Researcher: An isoleucine on one helix of the target, an HdeA/HdeB family protein from unclassified Hyphomicrobiales, sits among aromatic side chains of the starting antibody Fv.

The target sequence is: MNKVYVAAALALGLFAAGPASAQVVDMSTIKCEDFLKSSADDIGALLMWISGYYANEDDETTVDFGKMKENGIKIANYCKDNPTIGLLNATEKALGRDN

The starting design is: VH: QVQLQESGPGLVKPSETLSLTCTVSGGSVNTAAYGWGWIRQPPGKGLEWIGSIYFAGFTDYNPSLKSRVTISVDTSKNQFSLKMNSMTAADTAVYYCARLDYIDPGPDHPITDTYFDYWGQGTLVTVSS VL: QSALTQPPSVSGAPGQRVAISCTGSSANIGADYPVHWYQQLPRTAPKLLIYGNNKRPSGVPDRFSGSQSGTSASLVITGLQPEDEADYFCQSYDSSLDALVFGTGTKVTVL

Folding the sequences together gives this model.
């Protein structure tokens, strides 16, 4: 349990500055195949952001890393069969959300 | 096709730490699509799951071993590793690394069902003075 | 005392049918956790044979089949071949142990 939240806090690769570009990422452009091939740090950052973006009222100030692991596995499984689908669409389908 | 190969010492002294490495080829250890696990088999006996590692450093360990087991990934070498402290004669076994895959449970069910679709050849570790 | 129990051995002549049981409990198979099966040929690593109770990976002959009912599962081999002589292990998740668990193993002997 303890190791999980440290990895999520340090994953910054997708948000690192590129050469001479602004550090703005449109999350709707990330595809399933990109998610599956992302580094461990980038996956942690994506899942942390997803946890916040879809957060329910009950845990608005907490992060359940066990749930984040489970959700990440569900998203990854959906993505394996749907590599060209956007990551956010895949998240909504895999987790049963209509955001 | 994915292939896995264990490496490490074949002999470990009692009370010392076992360190094994699994090298993955034909695929990347750095993926959200699969997990990576360690399983052992005492000579002439059955299989025991030790633990697994997933994306972003998430791990699951067999509670009977959790206090002395650490699994980690080295993406630069395409490897994952097992460290097991305080070895005893009861830990003598063939140690396997394996790739872990999931059953798609649908949105309303937790992921608790995993299986191992590719295995390494195994390496015998003997704990003896 | 294992969470998943299998007969120590079964045997059959070439061409016959053999069945291997995997007996669990309400904490594993009875809680609807899928059963997976592995074949271990002599002095080799286990190989996935059946997953998700009854699904065969590519390359596994259709004479191997799996099923689950209640707290138990079964692996059936029809048309038994000499190369089927091996150890067979079931595997599932056990919620009371919070662990992946393997069955006690069954040696199939081809007579």
């Amino acid at each position: 349990m303890n190791k999980v939240y440290v990895a999520a806090a340090l994953a910054l690769g997708l948000f690192a500055a590129g050469p001479a570009s602004a550090q703005v990422v449109d999350m709707s452009t990330i595809k399933c195949e990109d998610f599956l091939k992302s580094s461990a740090d980038d996956i942690g950052a994506l899942l942390m952001w997803i946890s916040g973006y879809y957060a329910n009222e009950d845990d608005e100030t907490t992060v359940d890393f066990g749930k984040m692991k489970e959700n990440g596995i569900k998203i990854a499984n959906y993505c394996k069969d749907n590599p060209t689908i956007g990551l956010l669409n895949a998240t909504e389908k895999a987790l049963g959300r209509d955001n | 096709q994915v292939q896995l190969q264990e490496s490490g010492p074949g002999l470990v002294k009692p009370s010392e730490t076992l360190s094994l490495t699994c090298t993955v080829s034909g695929g990347s250890v750095n993926t959200a699509a699969y997990g990576w696990g360690w399983i052992r088999q005492p000579p002439g006996k059955g299989l025991e799951w030790i633990g697994s590692i997933y994306f972003a450093g998430f791990t699951d360990y067999n509670p009977s071993l959790k206090s002395r087991v650490t699994i980690s990934v080295d993406t630069s070498k395409n490897q994952f590793s097992l460290k097991m402290n305080s070895m005893t004669a009861a830990d003598t076994a063939v140690y396997y690394c394996a790739r872990l895959d999931y059953i798609d449970p649908g949105p309303d069910h937790p992921i608790t069902d995993t299986y191992f679709d590719y295995w390494g050849q195994g390496t015998l570790v003997t704990v003896s003075s | 005392q294992s969470a998943l129990t299998q007969p120590p051995s079964v045997s059959g002549a070439p061409g016959q049918r053999v069945a291997i049981s995997c007996t669990g409990s309400s904490a594993n198979i009875g809680a609807d956790y899928p059963v997976h099966w592995y074949q271990q040929l002599p002095r080799t690593a286990p190989k996935l044979l059946i997953y998700g109770n009854n699904k065969r990976p590519s390359g596994v002959p259709d004479r191997f089949s799996g099923s689950q009912s209640g707290t138990s599962a079964s692996l059936v081999i029809t048309g038994l071949q000499p190369e089927d002589e091996a150890d067979y292990f079931c595997q599932s998740y056990d919620s009371s142990l919070d662990a992946l668990v393997f069955g006690t193993g069954t040696k199939v002997t081809v007579l």

Modeller: That is target I73, with K69, K74 and K80 along the same helix. HC and LC mark the antibody's heavy and light chains, each numbered sequentially. All structures and binding effects here are computed predictions, with no laboratory measurement behind them.

Researcher: HC A32 rests against target L36, and their backbones share a hydrogen bond. True or false: HC A32D costs binding?

Modeller: True, binding is predicted to drop. The aspartate cannot be placed reliably, but a charge probably suits this hydrophobic spot poorly.

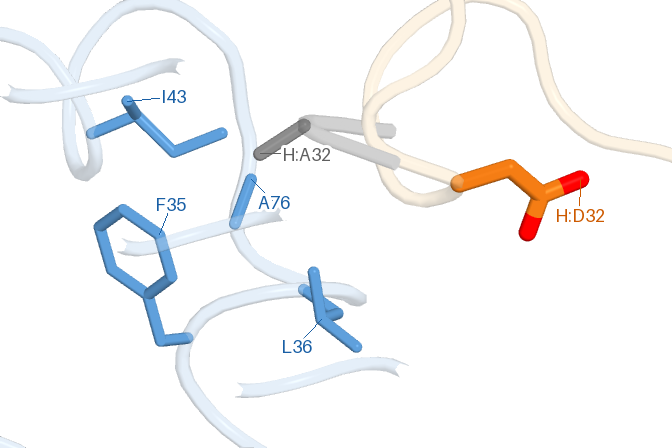
HC A32D is overlaid on the earlier pose, with the old side chain gray, the new one orange, and target F35, L36, I43 and A76 blue. These views use one predicted model apiece and draw its polar contacts as dashes; the discussion ignores those that don't recur across predictions.

Researcher: HC F55 nestles among target I43, L47, K69, G72 and I73, while HC D104 grazes target N77. Does HC F55Y+D104H strengthen or weaken the complex?

Modeller: It greatly weakens the predicted complex, and neither new residue has a dependable position. Burying a hydroxyl in a greasy patch may be costly, though either mutation could be responsible.

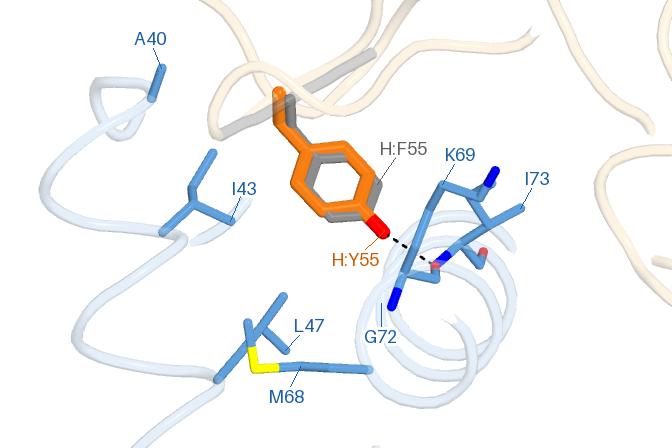
HC F55Y is shown with target I43, L47, K69, G72 and I73.

Researcher: HC Y54 leans on target I73, and HC D104 skims target N77. Is HC Y54T+D104N a gain, loss or wash?

Modeller: A large predicted loss. The new geometry is uncertain, but threonine may be too short to cover target I73, or the lost charge may matter.

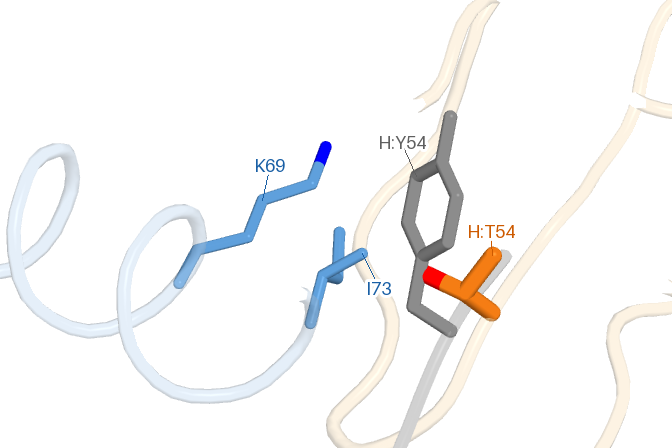
HC Y54T is shown with target K69 and I73.

Researcher: HC F55 occupies that patch beside target I73, while HC T112 has no steady partner. What does HC F55L+T112V do to affinity?

Modeller: It raises predicted affinity greatly, making this the best design so far. HC L55 contacts target G72 and I73, while HC V112 meets target I73 and K74 and hydrogen-bonds through its backbone to target E70. Flanking the isoleucine with aliphatic groups may help, but the credit cannot be divided.

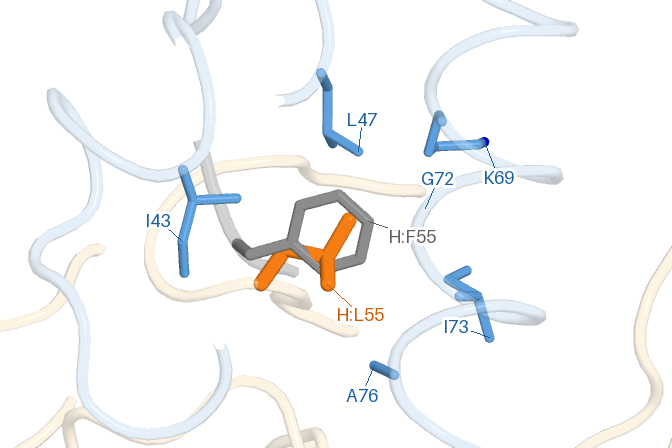
HC F55L is shown with target I43, L47, G72 and I73.

Researcher: In that design, HC L55 lies against target G72 and I73, and HC I111 against target E70. Would HC L55P+I111V make a stronger or weaker binder?

Modeller: Much weaker, by prediction. Neither replacement is placed with confidence; proline may distort the loop while removing leucine's reach.

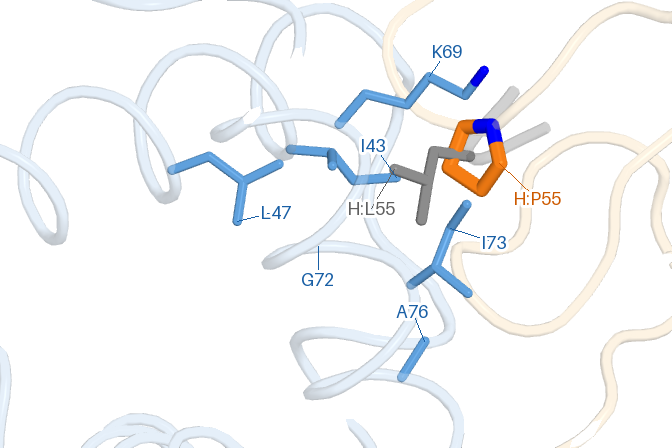
HC L55P is shown with target I43, L47, G72 and I73.

Researcher: HC A32 still holds target L36, and HC F58 touches target K69. Does HC A32L+F58T make the antibody stick better?

Modeller: No, modelled binding is far worse. HC L32 meets target F35 and I43 instead, HC T58 scarcely reaches target K69, and HC D60 loses its salt bridge to that lysine. Adding bulk at one site and removing it at another may shift the loops.

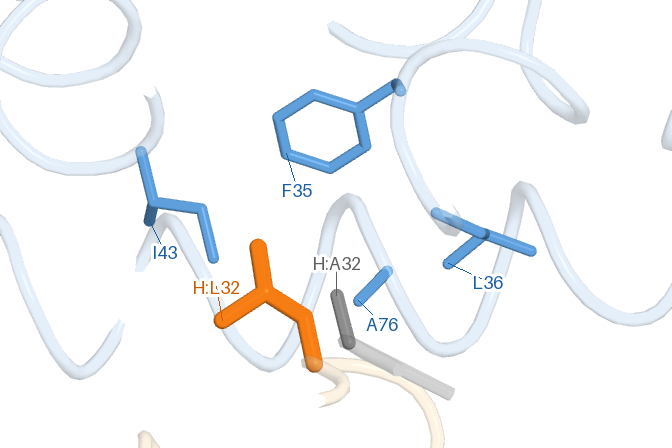
HC A32L is shown with target F35, L36, I43 and A76.

Researcher: HC L55 covers target G72 and I73, and HC D104 now brushes target K74. True or false: HC L55M+D104A costs binding?

Modeller: True, predicted binding falls. HC M55 keeps leucine's contacts and adds target I43, while HC A104 grazes target N77. Elsewhere, HC Y34 loses target K80 and HC V112 loses target K74, which may outweigh the added packing.

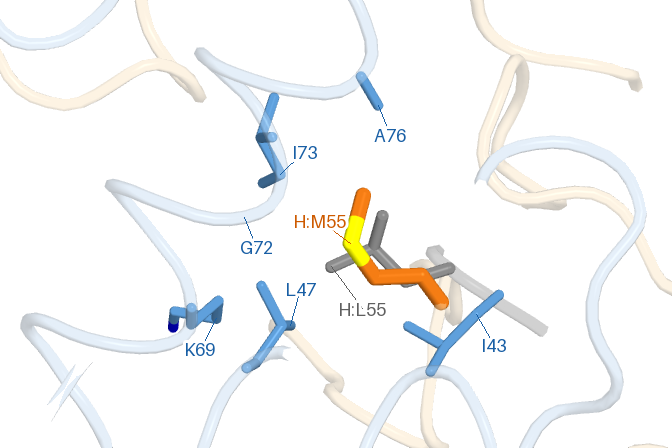
HC L55M is shown with target I43, G72 and I73.

Researcher: HC A33 touches target K80 and hydrogen-bonds to it through the backbone. Does HC A33Y strengthen or weaken the complex?

Modeller: It weakens the modelled complex considerably. Tyrosine keeps both interactions and adds target L36, but again HC Y34 slips off target K80 and HC V112 off target K74. The ring seems to fit at its neighbours' expense.

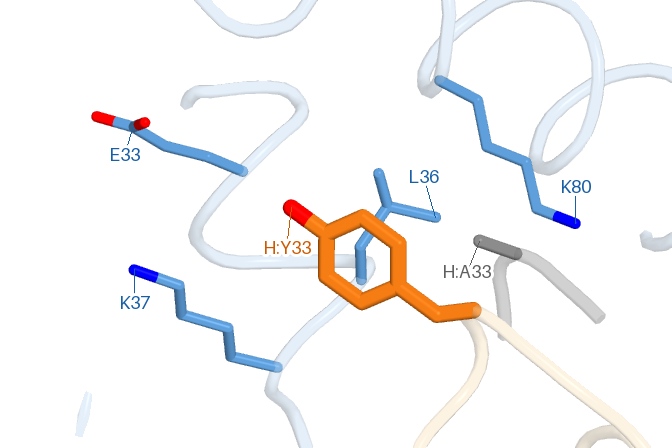
HC A33Y is shown with target E33, L36, K37 and K80.

Researcher: HC L55 sits on target G72 and I73, while HC V112 engages target E70, I73 and K74. Gain, loss or wash for HC L55R+V112A?

Modeller: A large computed loss, with no reliable placement for either residue. A charge in the hydrophobic patch and a shorter side chain opposite could loosen both sides of the grip on target I73.

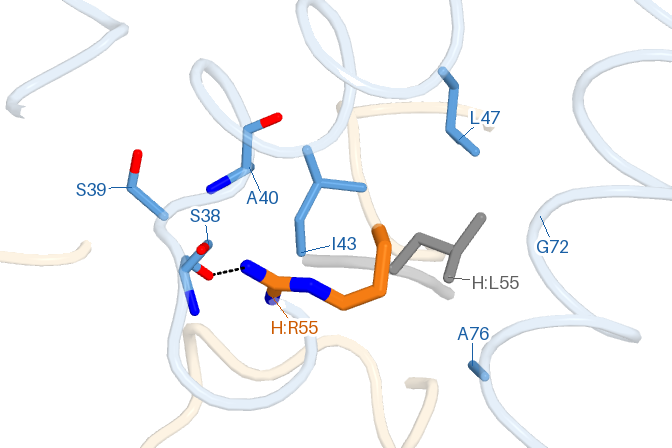
HC L55R is shown with target A40, I43, L47 and G72.

Researcher: HC Y102 lies across target I73 and N77, and HC I111 meets target E70. What does HC Y102R+I111L do to affinity?

Modeller: It sharply reduces predicted affinity. HC R102 retains only target I73, HC L111 has no lasting contact, and HC V112 leaves target I73. The aromatic ring may be missed, although its removal is not isolated.

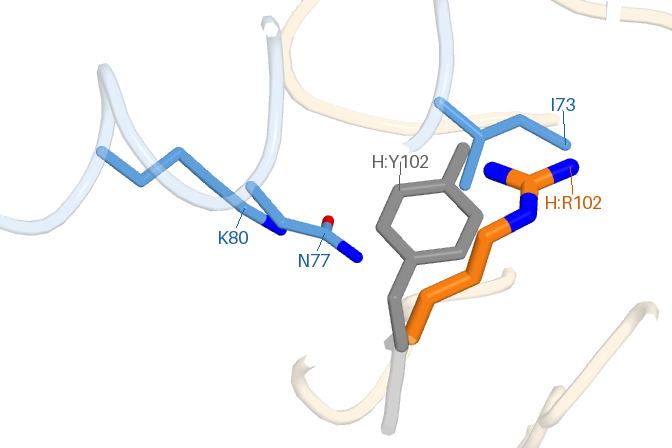
HC Y102R is shown with target I73, N77 and K80.

Researcher: HC G57 just reaches target A40, and HC Y102 spans target I73 and N77. Is HC G57L+Y102D a stronger or weaker binder?

Modeller: It is predicted to be far weaker. HC L57 only skims target A40 and G44, HC D102 hardly reaches tyrosine's partners, and HC V112 loses target I73 and K74. Both variants lacking this ring disturb the valine, suggesting that it supports the loop.

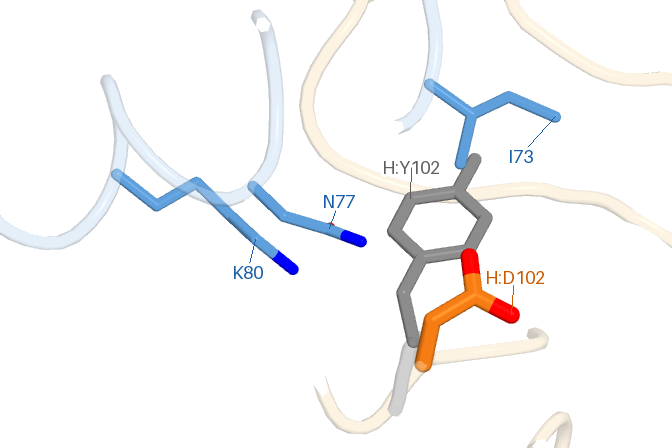
HC Y102D is shown with target I73, N77 and K80.

Researcher: HC T31 grazes target L36, and HC D101 forms a salt bridge with target K80. Does HC T31L+D101S improve binding?

Modeller: No, computed binding is worse. HC L31 brushes target A40 and I43, serine cannot keep the bridge, and HC A32 loses its backbone bond to target L36. Either broken link could contribute.

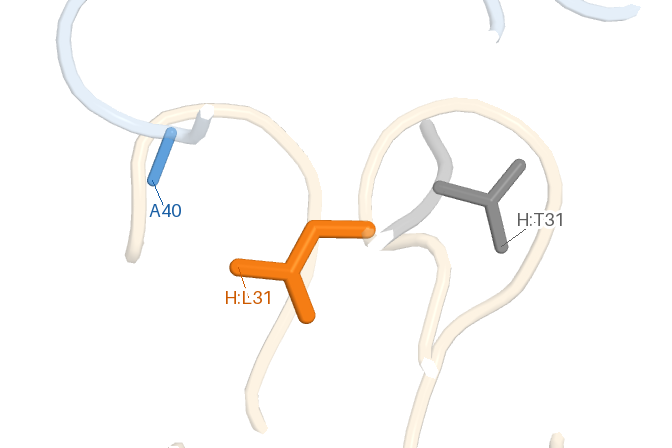
HC T31L is shown with target A40, the old binder overlaid on the new pose.

Researcher: HC I111 rests on target E70. True or false: HC I111H costs binding?

Modeller: False; predicted binding improves, and this becomes the best design so far. Histidine only grazes target E70. A polar side chain may suit that acidic neighbour better, but the contacts do not explain the gain.

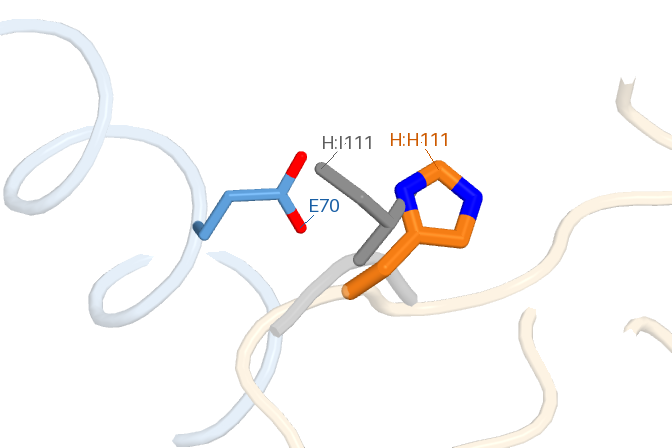
HC I111H is shown with target E70.

Researcher: With that histidine in place, HC A33 still touches and hydrogen-bonds to target K80. Does HC A33Y strengthen or weaken this complex?

Modeller: It greatly weakens the predicted complex. Tyrosine again adds target L36, while HC Y34 loses target K80 and HC A56 loses target A40, perhaps through crowding.

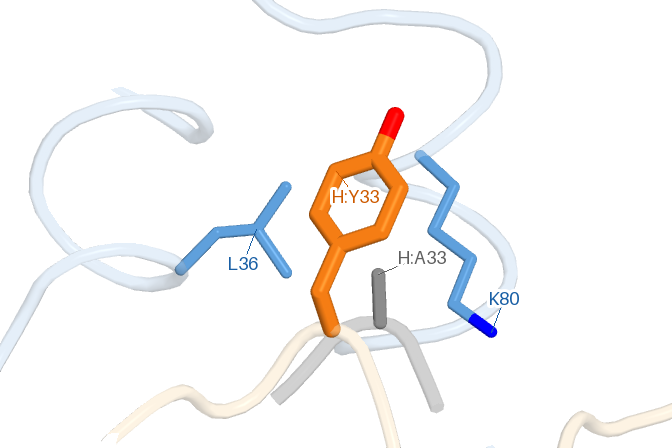
HC A33Y is shown with target L36 and K80.

Researcher: HC A33 has that same hold on target K80, and HC L100 has no regular target partner. Gain, loss or wash for HC A33Y+L100I?

Modeller: A predicted gain, giving the best design so far. HC Y33 spreads over target L36, A76, N77 and K80, and HC L55 adds target I43 and L47, although HC A32 releases target L36. HC I100 stays off the target, yet it is the only difference from the previous variant. It may reshape the loops so that the ring fits.

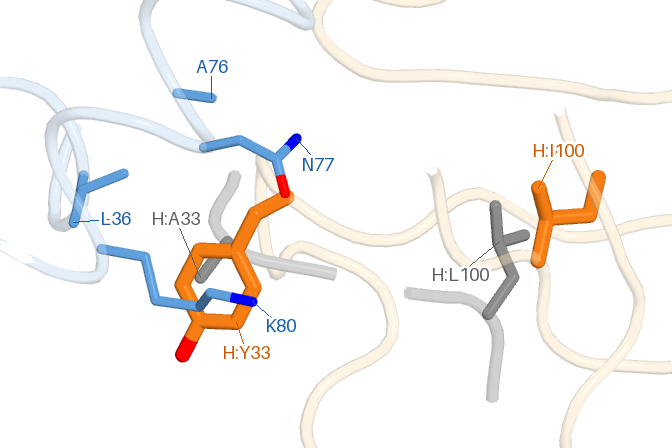
HC A33Y+L100I is shown with target L36, A76, N77 and K80.

Researcher: HC N30 now hydrogen-bonds to the backbone of target S38, while LC P34 has no stable contact. What does HC N30S + LC P34S do to affinity?

Modeller: It leaves predicted affinity about the same and is not carried forward. Neither serine engages the target steadily. HC D104 loses a salt bridge to target K74, but HC P105 settles against that lysine, possibly compensating.

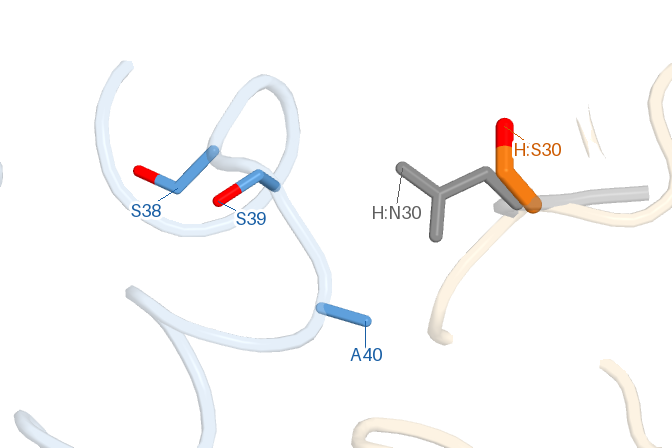
HC N30S is shown with target S38, S39 and A40.

Researcher: Starting again with that bond to target S38, would HC N30S alone make a stronger or weaker binder?

Modeller: Much weaker in the prediction. The bond disappears, and HC L55 comes off target I43 and L47, suggesting that asparagine steadies the pose. LC P34S apparently offsets this mutation, though how is unclear.

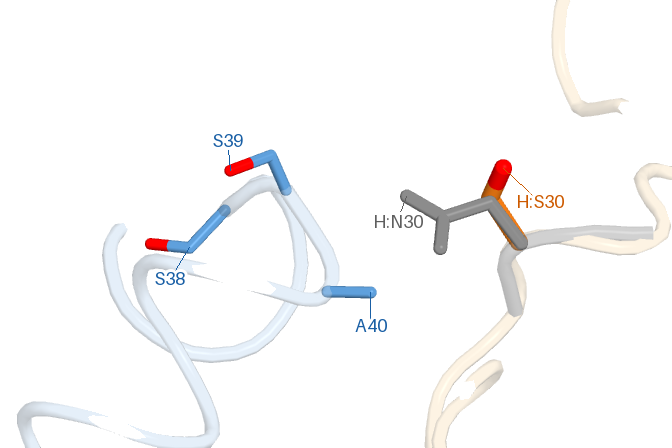
HC N30S is shown with target S38, S39 and A40.

Researcher: Neither HC D113 nor HC T114 consistently touches the target. Does HC D113Q+T114D make the antibody stick better?

Modeller: No, modelled binding stays roughly level, so the variant is not kept. Both residues remain off the interface, which probably explains the tolerance, although HC L55 loses target I73.

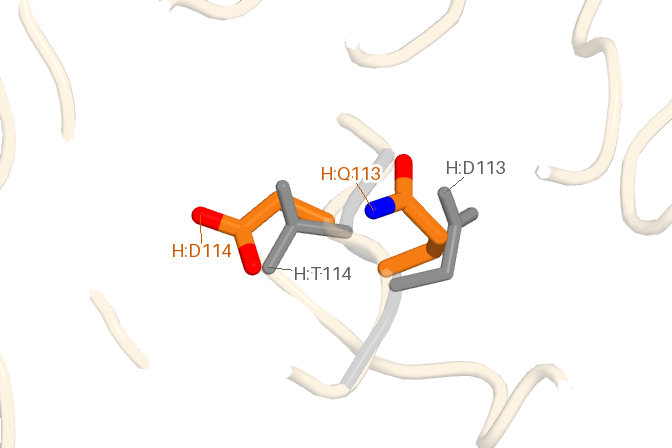
HC D113Q+T114D is shown with no target residue near enough to draw.

Researcher: Which design is best overall?

Modeller: The one carrying HC A33Y+F55L+L100I+I111H+T112V, predicted to bind far better than the start, with a confidently modelled interface.

Its sequence is: VH: QVQLQESGPGLVKPSETLSLTCTVSGGSVNTAYYGWGWIRQPPGKGLEWIGSIYLAGFTDYNPSLKSRVTISVDTSKNQFSLKMNSMTAADTAVYYCARIDYIDPGPDHPHVDTYFDYWGQGTLVTVSS VL: QSALTQPPSVSGAPGQRVAISCTGSSANIGADYPVHWYQQLPRTAPKLLIYGNNKRPSGVPDRFSGSQSGTSASLVITGLQPEDEADYFCQSYDSSLDALVFGTGTKVTVL

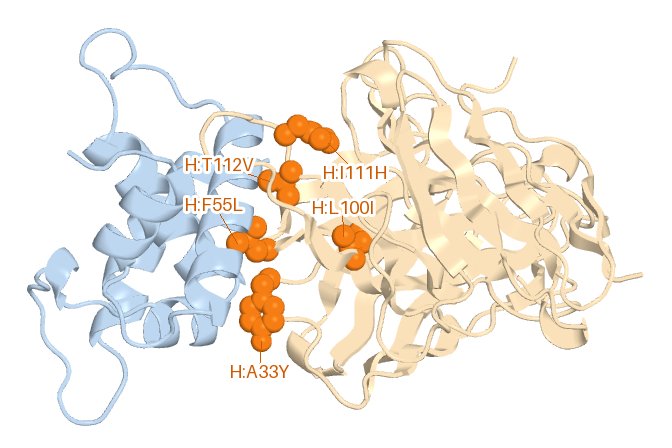
The final complex is shown with the target pale blue, the binder pale orange and the mutated side chains as orange spheres.

Researcher: What does this target want from a binder?

Modeller: The predictions favor surrounding target I73 with aromatic HC Y54 and Y102 and aliphatic HC L55 and V112, with the leucine also reaching target I43 and L47. HC F58 covers target F65, M68 and K69. HC Y33 spans target L36 and K80, but helps only alongside HC I100. Around this core, they favor acidic HC D60 and D104 facing target K69 and K74, HC N30 bonding to the target backbone, and histidine over isoleucine at HC 111.

They disfavor aspartate at HC 32 and, judging from paired mutations, a charge, hydroxyl or proline at HC 55 and removal of the rings at HC 54, 58 and 102.